Nanobody designs against a Thalassavirus YopX protein domain-containing protein

Target sequence: MKNFECVITSTQPDKYGNVITKEALEKFVGQSKHVYNSFDFSKPPVGMVQHTEIKGDMLIGRGTICDEFLEINDAFFVAPSFLIIKEGEENGHSVYEELEVMDYGLVLDHSDECATPIKEIK

Starting nanobody, numbered sequentially along the chain: QVQLVESGGGLVQAGGSLRLSCAASESLSSNWVIGWFRQAPGPEREFVATIRLAGGDTYYRNSVKGRFTISRDNAKNTVYLQMNNMKPEDTAVYYCAADNNNRRTFSSRAKYWGQGTQVTVSS

Here is the predicted structure of the unmutated complex.
Amino acid sequence: MKNFECVITSTQPDKYGNVITKEALEKFVGQSKHVYNSFDFSKPPVGMVQHTEIKGDMLIGRGTICDEFLEINDAFFVAPSFLIIKEGEENGHSVYEELEVMDYGLVLDHSDECATPIKEIK
Amino acid sequence: QVQLVESGGGLVQAGGSLRLSCAASESLSSNWVIGWFRQAPGPEREFVATIRLAGGDTYYRNSVKGRFTISRDNAKNTVYLQMNNMKPEDTAVYYCAADNNNRRTFSSRAKYWGQGTQVTVSS
Repeated sequence: MKNFECVITSTQPDKYGNVITKEALEKFVGQSKHVYNSFDFSKPPVGMVQHTEIKGDMLIGRGTICDEFLEINDAFFVAPSFLIIKEGEENGHSVYEELEVMDYGLVLDHSDECATPIKEIK
Repeated sequence: QVQLVESGGGLVQAGGSLRLSCAASESLSSNWVIGWFRQAPGPEREFVATIRLAGGDTYYRNSVKGRFTISRDNAKNTVYLQMNNMKPEDTAVYYCAADNNNRRTFSSRAKYWGQGTQVTVSS
């Protein structure tokens, strides 16, 4: 297990035009959740997001991940899985107004273009 | 292709308890999320509780935490909602909902829904 950091997601529209509001994103702060490879919950988690904070419009995550996922630079992202408590709609796209974090997934393709790949820290 | 059937609704006095059941027509794998939504008179279904079948993690609307408990019985393909210390504001039609595979979100737009069961809490 090695330490990682990344931008998990943001309040900017994703590739499908869907938006997480700032208030909804704040629900991610202070929660620790497991990371599952490809969101495959039938297998053991491959890491954990242990610390979260918001900088500007971005959710920054830090935690631990299995070493092999840090051996290829700029390959893997951490994406959220969440329950939508309250949502609206603008121009045919979802606006997530209140949500609860369930888990994270380790993925090769992230719908939020502001997200950054995991990188090793200290 | 998955059918969900709710049961256990009815009339209960404030402070009372009621248990809802959601029976699934087939065994659901660990990649499923099952939950309860409710709709009072008004436009929208609101989230109540959900359970992730992998690991059994549970999530609750803040207004029901400590009063409602979601659980499962894999042998009967059934998810339960135990509702204790019920309040008049819990009066609604309760719907079971489910979604499968590696779903990243669970919401009122879930793929599978039951027909609903009425719960009425008298003061």

Every structure and binding outcome here was computed, and none was measured.

Candidate 1. With isoleucine in place of the binder's Thr105 and threonine in place of Ser107, predicted binding weakened. In CDR3, Thr105 had rested against target Phe82 and Ile84, and Ser107 against Ile84. The variant could not be placed reliably on the target. Extra bulk beside this target strand may have been unwelcome, though neither edit was isolated.

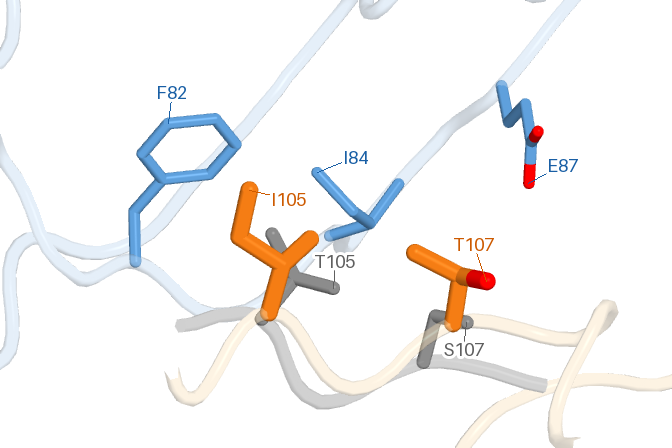
Isoleucine 105 and threonine 107 with target Phe82, Ile84 and Glu87, with old side chains gray, new ones orange and target residues blue. Each close-up shows one of several predicted models, with close polar atoms joined by dashes; the description keeps to bonds found in a majority of the models.

Candidate 2. For the variant with glycine in place of Asp99, Asn102 and Arg104 and lysine in place of Arg109, all in CDR3, binding probably deteriorated. The first two residues had no stable target contacts. Arg104 had lain against target Phe39 and hydrogen-bonded through its backbone to Ser81 and Phe82, while Arg109 had engaged target Glu87 and Ser94. No dependable complex emerged, perhaps because the glycines made the loop too flexible.

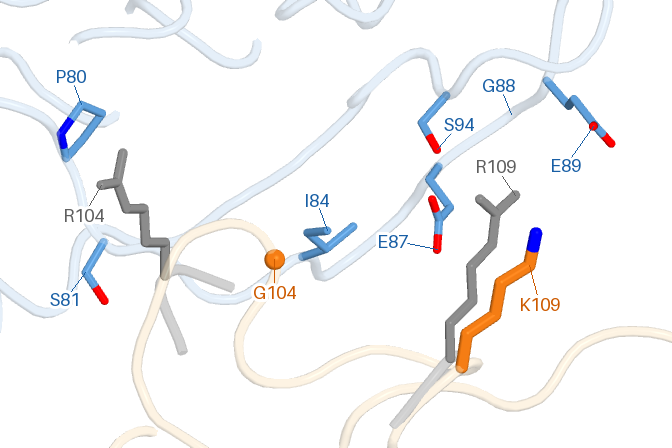
Glycine 104 and lysine 109, laid onto the earlier pose, near target Ser81, Glu87 and Ser94.

Candidate 3. Valine in place of Tyr59, aspartate in place of Asn102, serine in place of Arg104 and lysine in place of Arg109 gave a binder predicted to be far looser than the working design. Tyr59, in CDR2, had touched target Met102 and hydrogen-bonded to its backbone. The variant's placement was uncertain. Valine cannot make that side-chain bond, and serine would cover little of target Phe39, so both were plausible costs.

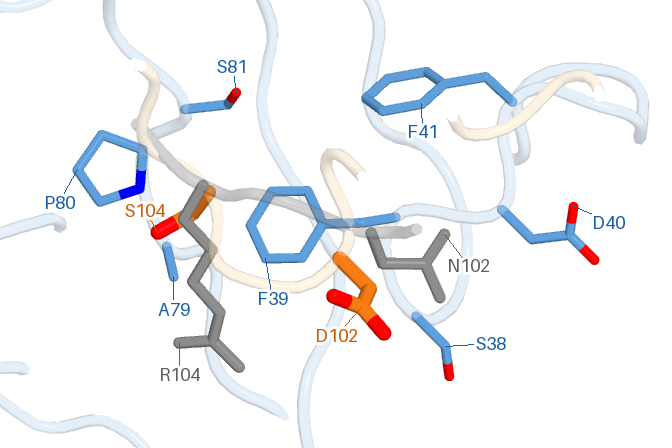
Serine 104 and aspartate 102 near target Phe39, Phe41 and Ser81.

Candidate 4. Valine in place of Tyr59, with tyrosine in place of Arg104, was predicted to be very harmful to binding. Again no trustworthy binding geometry appeared. Editing just the residues that met target Met102 and Phe39 was enough for a large loss, although their shares could not be separated.

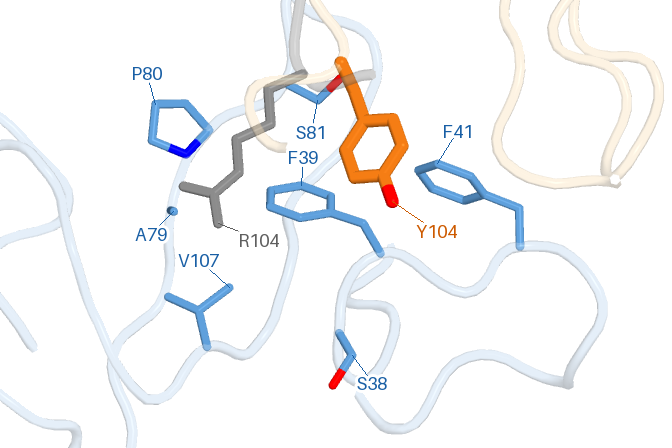
Tyrosine 104 near target Phe39, Phe41 and Ser81.

Candidate 5. With histidine in place of Arg52, asparagine in place of Asp57, proline in place of Phe106 and asparagine in place of Arg109, the binder was predicted to bind much less tightly. Its position on the target was unresolved. The arginines had formed salt bridges to target Asp103 and Glu87, respectively, and Phe106 had touched target Leu83 while pairing its backbone with Phe82 and Ile84. Proline lacks the amide hydrogen used in strand pairing. These likely losses could have masked any relief from removing Asp57's negative charge near target Asp103.

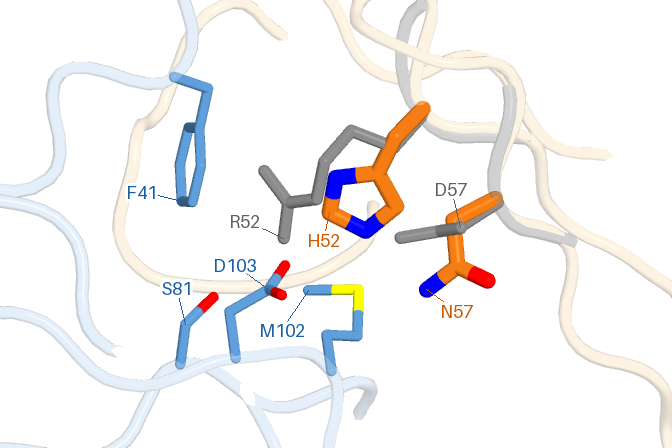
Histidine 52 and asparagine 57, laid onto the earlier pose, with target Phe41, Ser81, Met102 and Asp103.

Candidate 6. For serine in place of Ala54, phenylalanine in place of Thr105, glutamine in place of Ser108 and serine in place of Arg109, binding probably deteriorated. Ala54 had sat against target Phe41, and Ser108 had only grazed target Glu87. The model settled on no reliable arrangement. Crowding at binder position 105 and loss of the charge facing Glu87 were both possible causes.

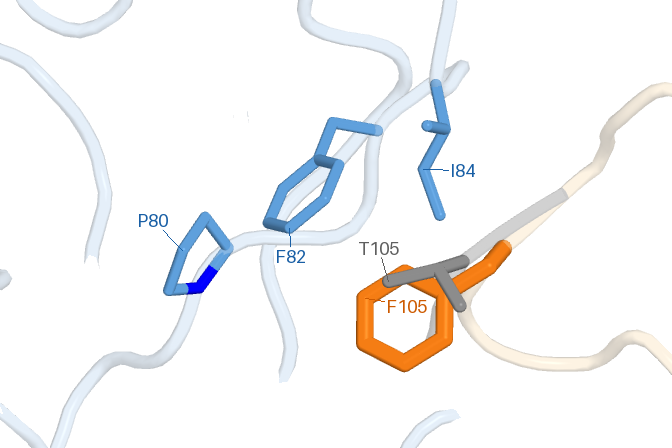
Phenylalanine 105 with target Pro80, Phe82 and Ile84.

Candidate 7. Leucine in place of Thr105 was probably looser than the working design. Leucine only brushed target Phe82 and Ile84, where threonine had fitted closely, and binder Arg52 lost its hydrogen bond to target Ser81. Together with the isoleucine and phenylalanine variants, this suggested that the site suited a compact side chain despite its hydrophobic neighbors.

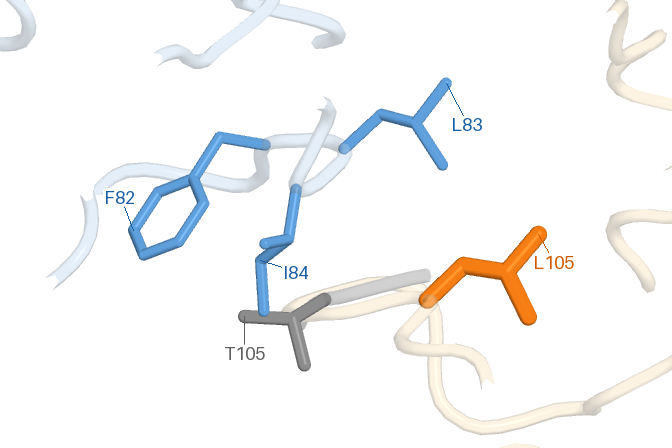
Leucine 105 with target Phe82, Leu83 and Ile84.

Candidate 8. Tryptophan in place of Tyr59 was predicted to benefit binding. It kept the contact with target Met102, reached Glu100, and hydrogen-bonded to the backbone of Val101 instead of Met102. In CDR1, Ser30 and Asn31 gained contacts around target Phe41 and Ser42, while binder Arg52 drew away from Met102. The broader ring, still able to donate a hydrogen bond, probably fitted this strand better. This became the working design.

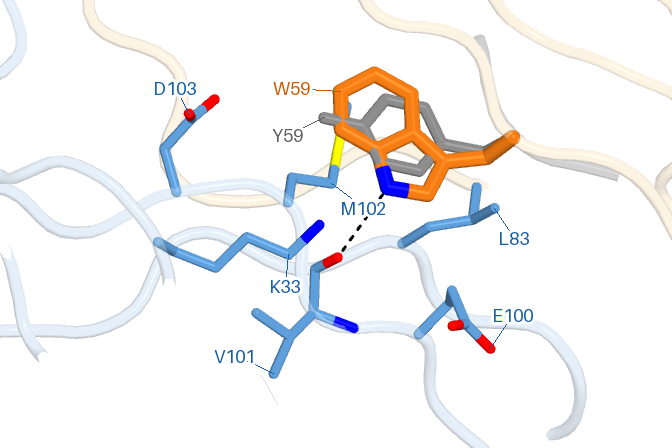
Tryptophan 59 with target Leu83, Glu100, Val101 and Met102.

Candidate 9. With tyrosine in place of the binder's Arg103, predicted binding was less tight. This CDR3 arginine had only skimmed target Ser81, and tyrosine found no lasting partner. The new CDR1 contacts also disappeared. So little direct contact changed that the cause remained unclear, though an effect on loop shape was possible.

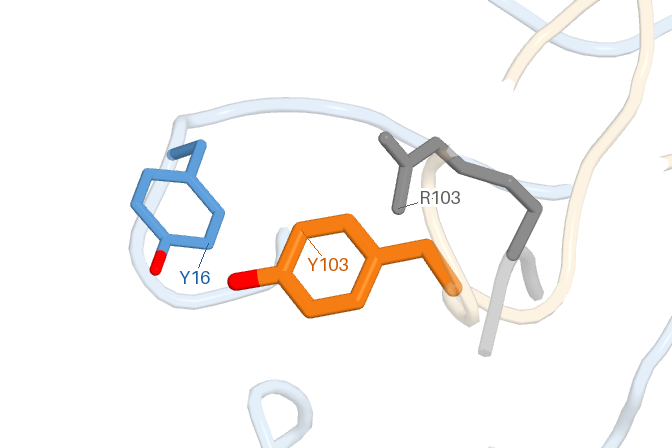
Tyrosine 103 with target Tyr16.

Candidate 10. For aspartate in place of Gly55, alanine in place of Thr58, lysine in place of Arg109 and glutamate in place of Lys111, binding probably improved. Lysine preserved the salt bridge to target Glu87 and the hydrogen bond to Ser94, and lay more closely against Glu87. Asp55, in CDR2, came lightly against target Tyr36 and Phe41, while binder positions 58 and 111 still had no regular contacts. Binder Arg104 gained contact with target Ser81. The CDR1 contacts vanished, so they seemed dispensable. No single edit could be credited, and all four entered the working design.

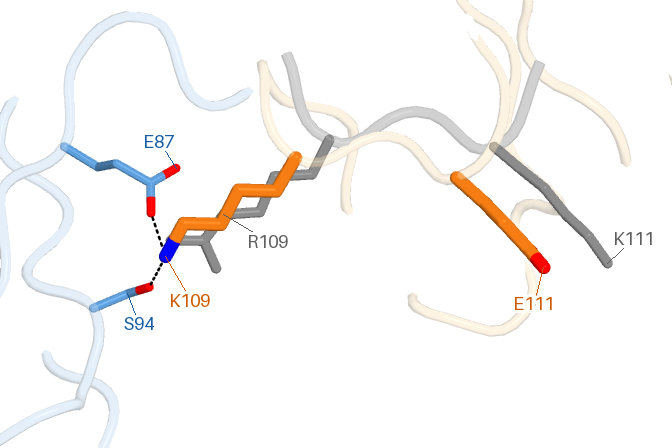
Lysine 109 and glutamate 111 with target Glu87 and Ser94.

Candidate 11. Leucine in place of the binder's Asn101 was probably indistinguishable from the working design. At this CDR3 position, asparagine had been at the fringe of target Phe41 and Ser81. Leucine settled against Phe41, but binder Arg104 lost its close fit against Ser81. The changes may have offset each other, and asparagine was kept.

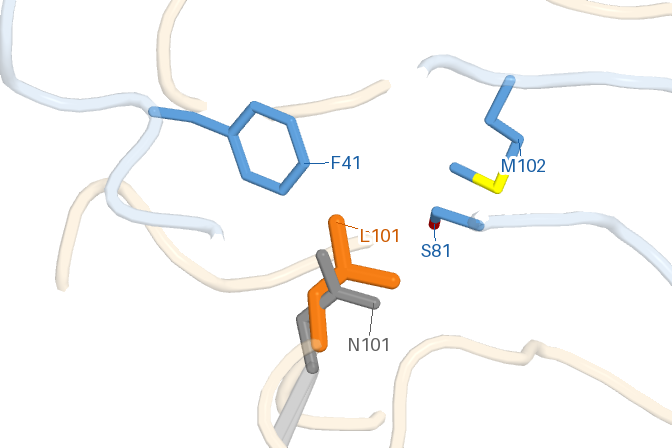
Leucine 101 with target Phe41, Ser81 and Met102.

Candidate 12. Restoring tyrosine in place of Trp59 was predicted to harm binding. The hydrogen bond moved from the backbone of target Val101 back to that of Met102, and binder Arg104 again eased away from target Ser81. Both rings touched Met102, so the preference for tryptophan, now seen in two backgrounds, may have reflected its shape or bonding geometry.

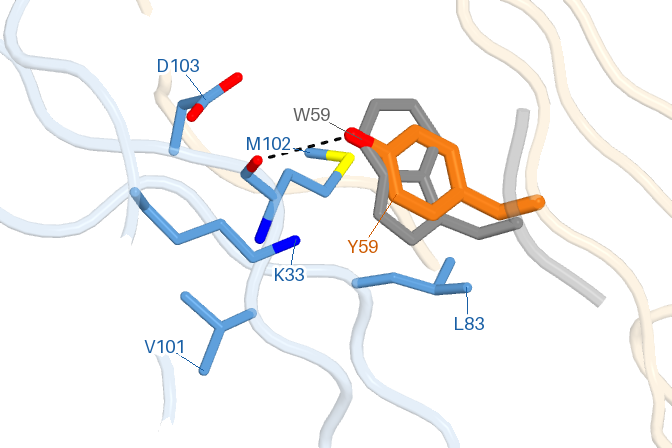
Tyrosine 59 with target Leu83, Val101 and Met102.

Candidate 13. With tyrosine in place of Asn101, leucine in place of Arg104 and Phe106, and isoleucine in place of Ser108, the binder was predicted to bind far less tightly. Tyr101 reached target Phe39, Phe41, Ser81 and Met102, Ile108 met target Glu87, and Trp59 met target Leu83. However, Leu104 shifted to target Phe82 and Tyr96, Leu106 only grazed target Ile84, and both positions lost their backbone hydrogen bonds. The new contacts apparently could not make up for the lost strand pairing.

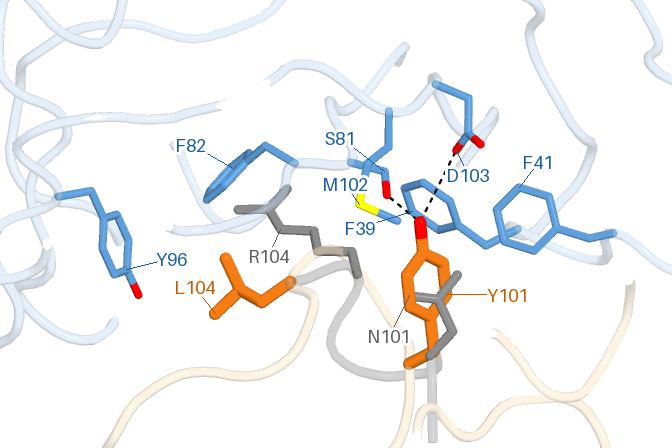
Leucine 104 and tyrosine 101 with target Phe39, Phe41, Ser81, Phe82, Tyr96 and Met102.

Candidate 14. For asparagine in place of Asp55 and tyrosine in place of Ser107, binding probably deteriorated. Asn55 kept the same faint contacts, whereas Tyr107 lay against target Leu83 instead of Ile84. Binder Arg104 left target Phe39 and Ser81 for closer contact with Phe82, and Thr105 gained a backbone bond to Phe82. The large ring may have pushed CDR3 out of alignment, although it was not tested alone.

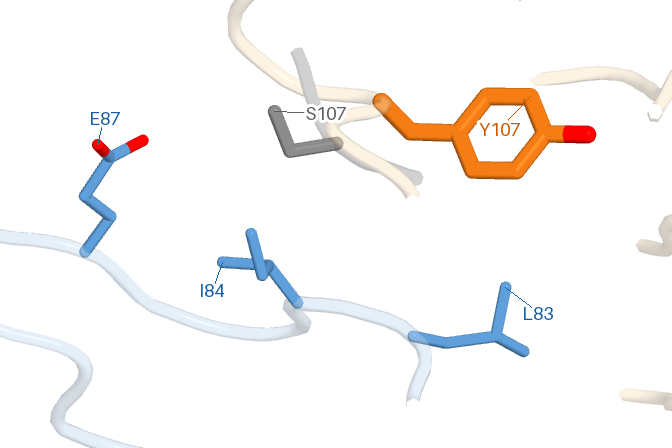
Tyrosine 107 with target Leu83, Ile84 and Glu87.

Candidate 15. Asparagine in place of Val33, with lysine in place of Asp57, was probably tighter than the working design. Position 33, in CDR1, remained at the edge of target Met102. In CDR2, Asp57 had put a negative charge beside target Asp103, and lysine formed a salt bridge there instead. That reversal was the likeliest explanation, though it was not isolated. The gain came despite Trp59 losing its bond to target Val101 and Arg104 loosening against target Ser81. Both edits were kept.

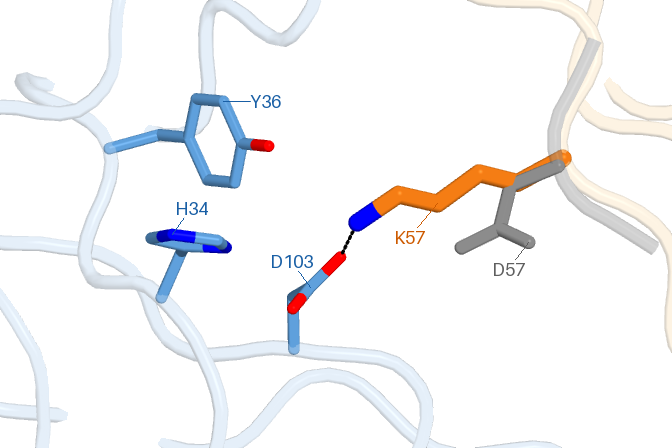
Lysine 57 with target His34, Tyr36 and Asp103.

Candidate 15 was the best design overall, predicted to bind far better than the start and with a confidently modelled interface. It carried Asn33, Asp55, Lys57, Ala58, Trp59, Lys109 and Glu111.

Final sequence: QVQLVESGGGLVQAGGSLRLSCAASESLSSNWNIGWFRQAPGPEREFVATIRLADGKAWYRNSVKGRFTISRDNAKNTVYLQMNNMKPEDTAVYYCAADNNNRRTFSSKAEYWGQGTQVTVSS

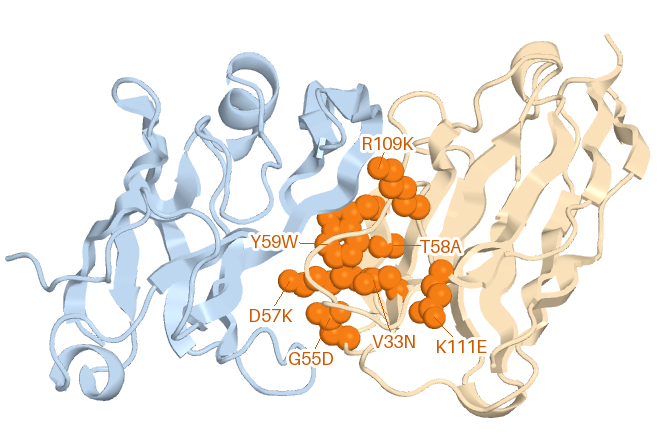
The final complex, with the target pale blue, the binder pale orange and side chains that differ from the start as orange spheres.

The predictions favored a CDR3 paired backbone to backbone with the target strand running from Ser81 to Ile84. Binder Arg104 and Phe106 carried that pairing, with their side chains on target Phe39 and Leu83, and framework Phe47 covered target Leu83 and Ile85. Compact residues suited binder positions 105 and 107. Binder Arg103 was also worth keeping, and in the final model it hydrogen-bonded to target Phe39 and Ser81.

Around that strand, the predictions favored positive charges facing the target's acids: Arg52 and Lys57 at Asp103, and lysine or arginine at binder position 109 for Glu87 and nearby Ser94. Tryptophan was the preferred residue at binder position 59, against target Met102, while Ala54 stayed against target Phe41. Binder Asp55 ended near target Asp103, a possible repulsion left unresolved.

The predictions disfavored added bulk at binder position 105 and tyrosine at 103. They also went against every variant that replaced Arg104 or Phe106, enlarged Ser107, put valine at 59 or removed the charge at 109, although those edits always came with others. Extra hydrophobic contact brought no predicted gain when it came at the expense of the strand pairing.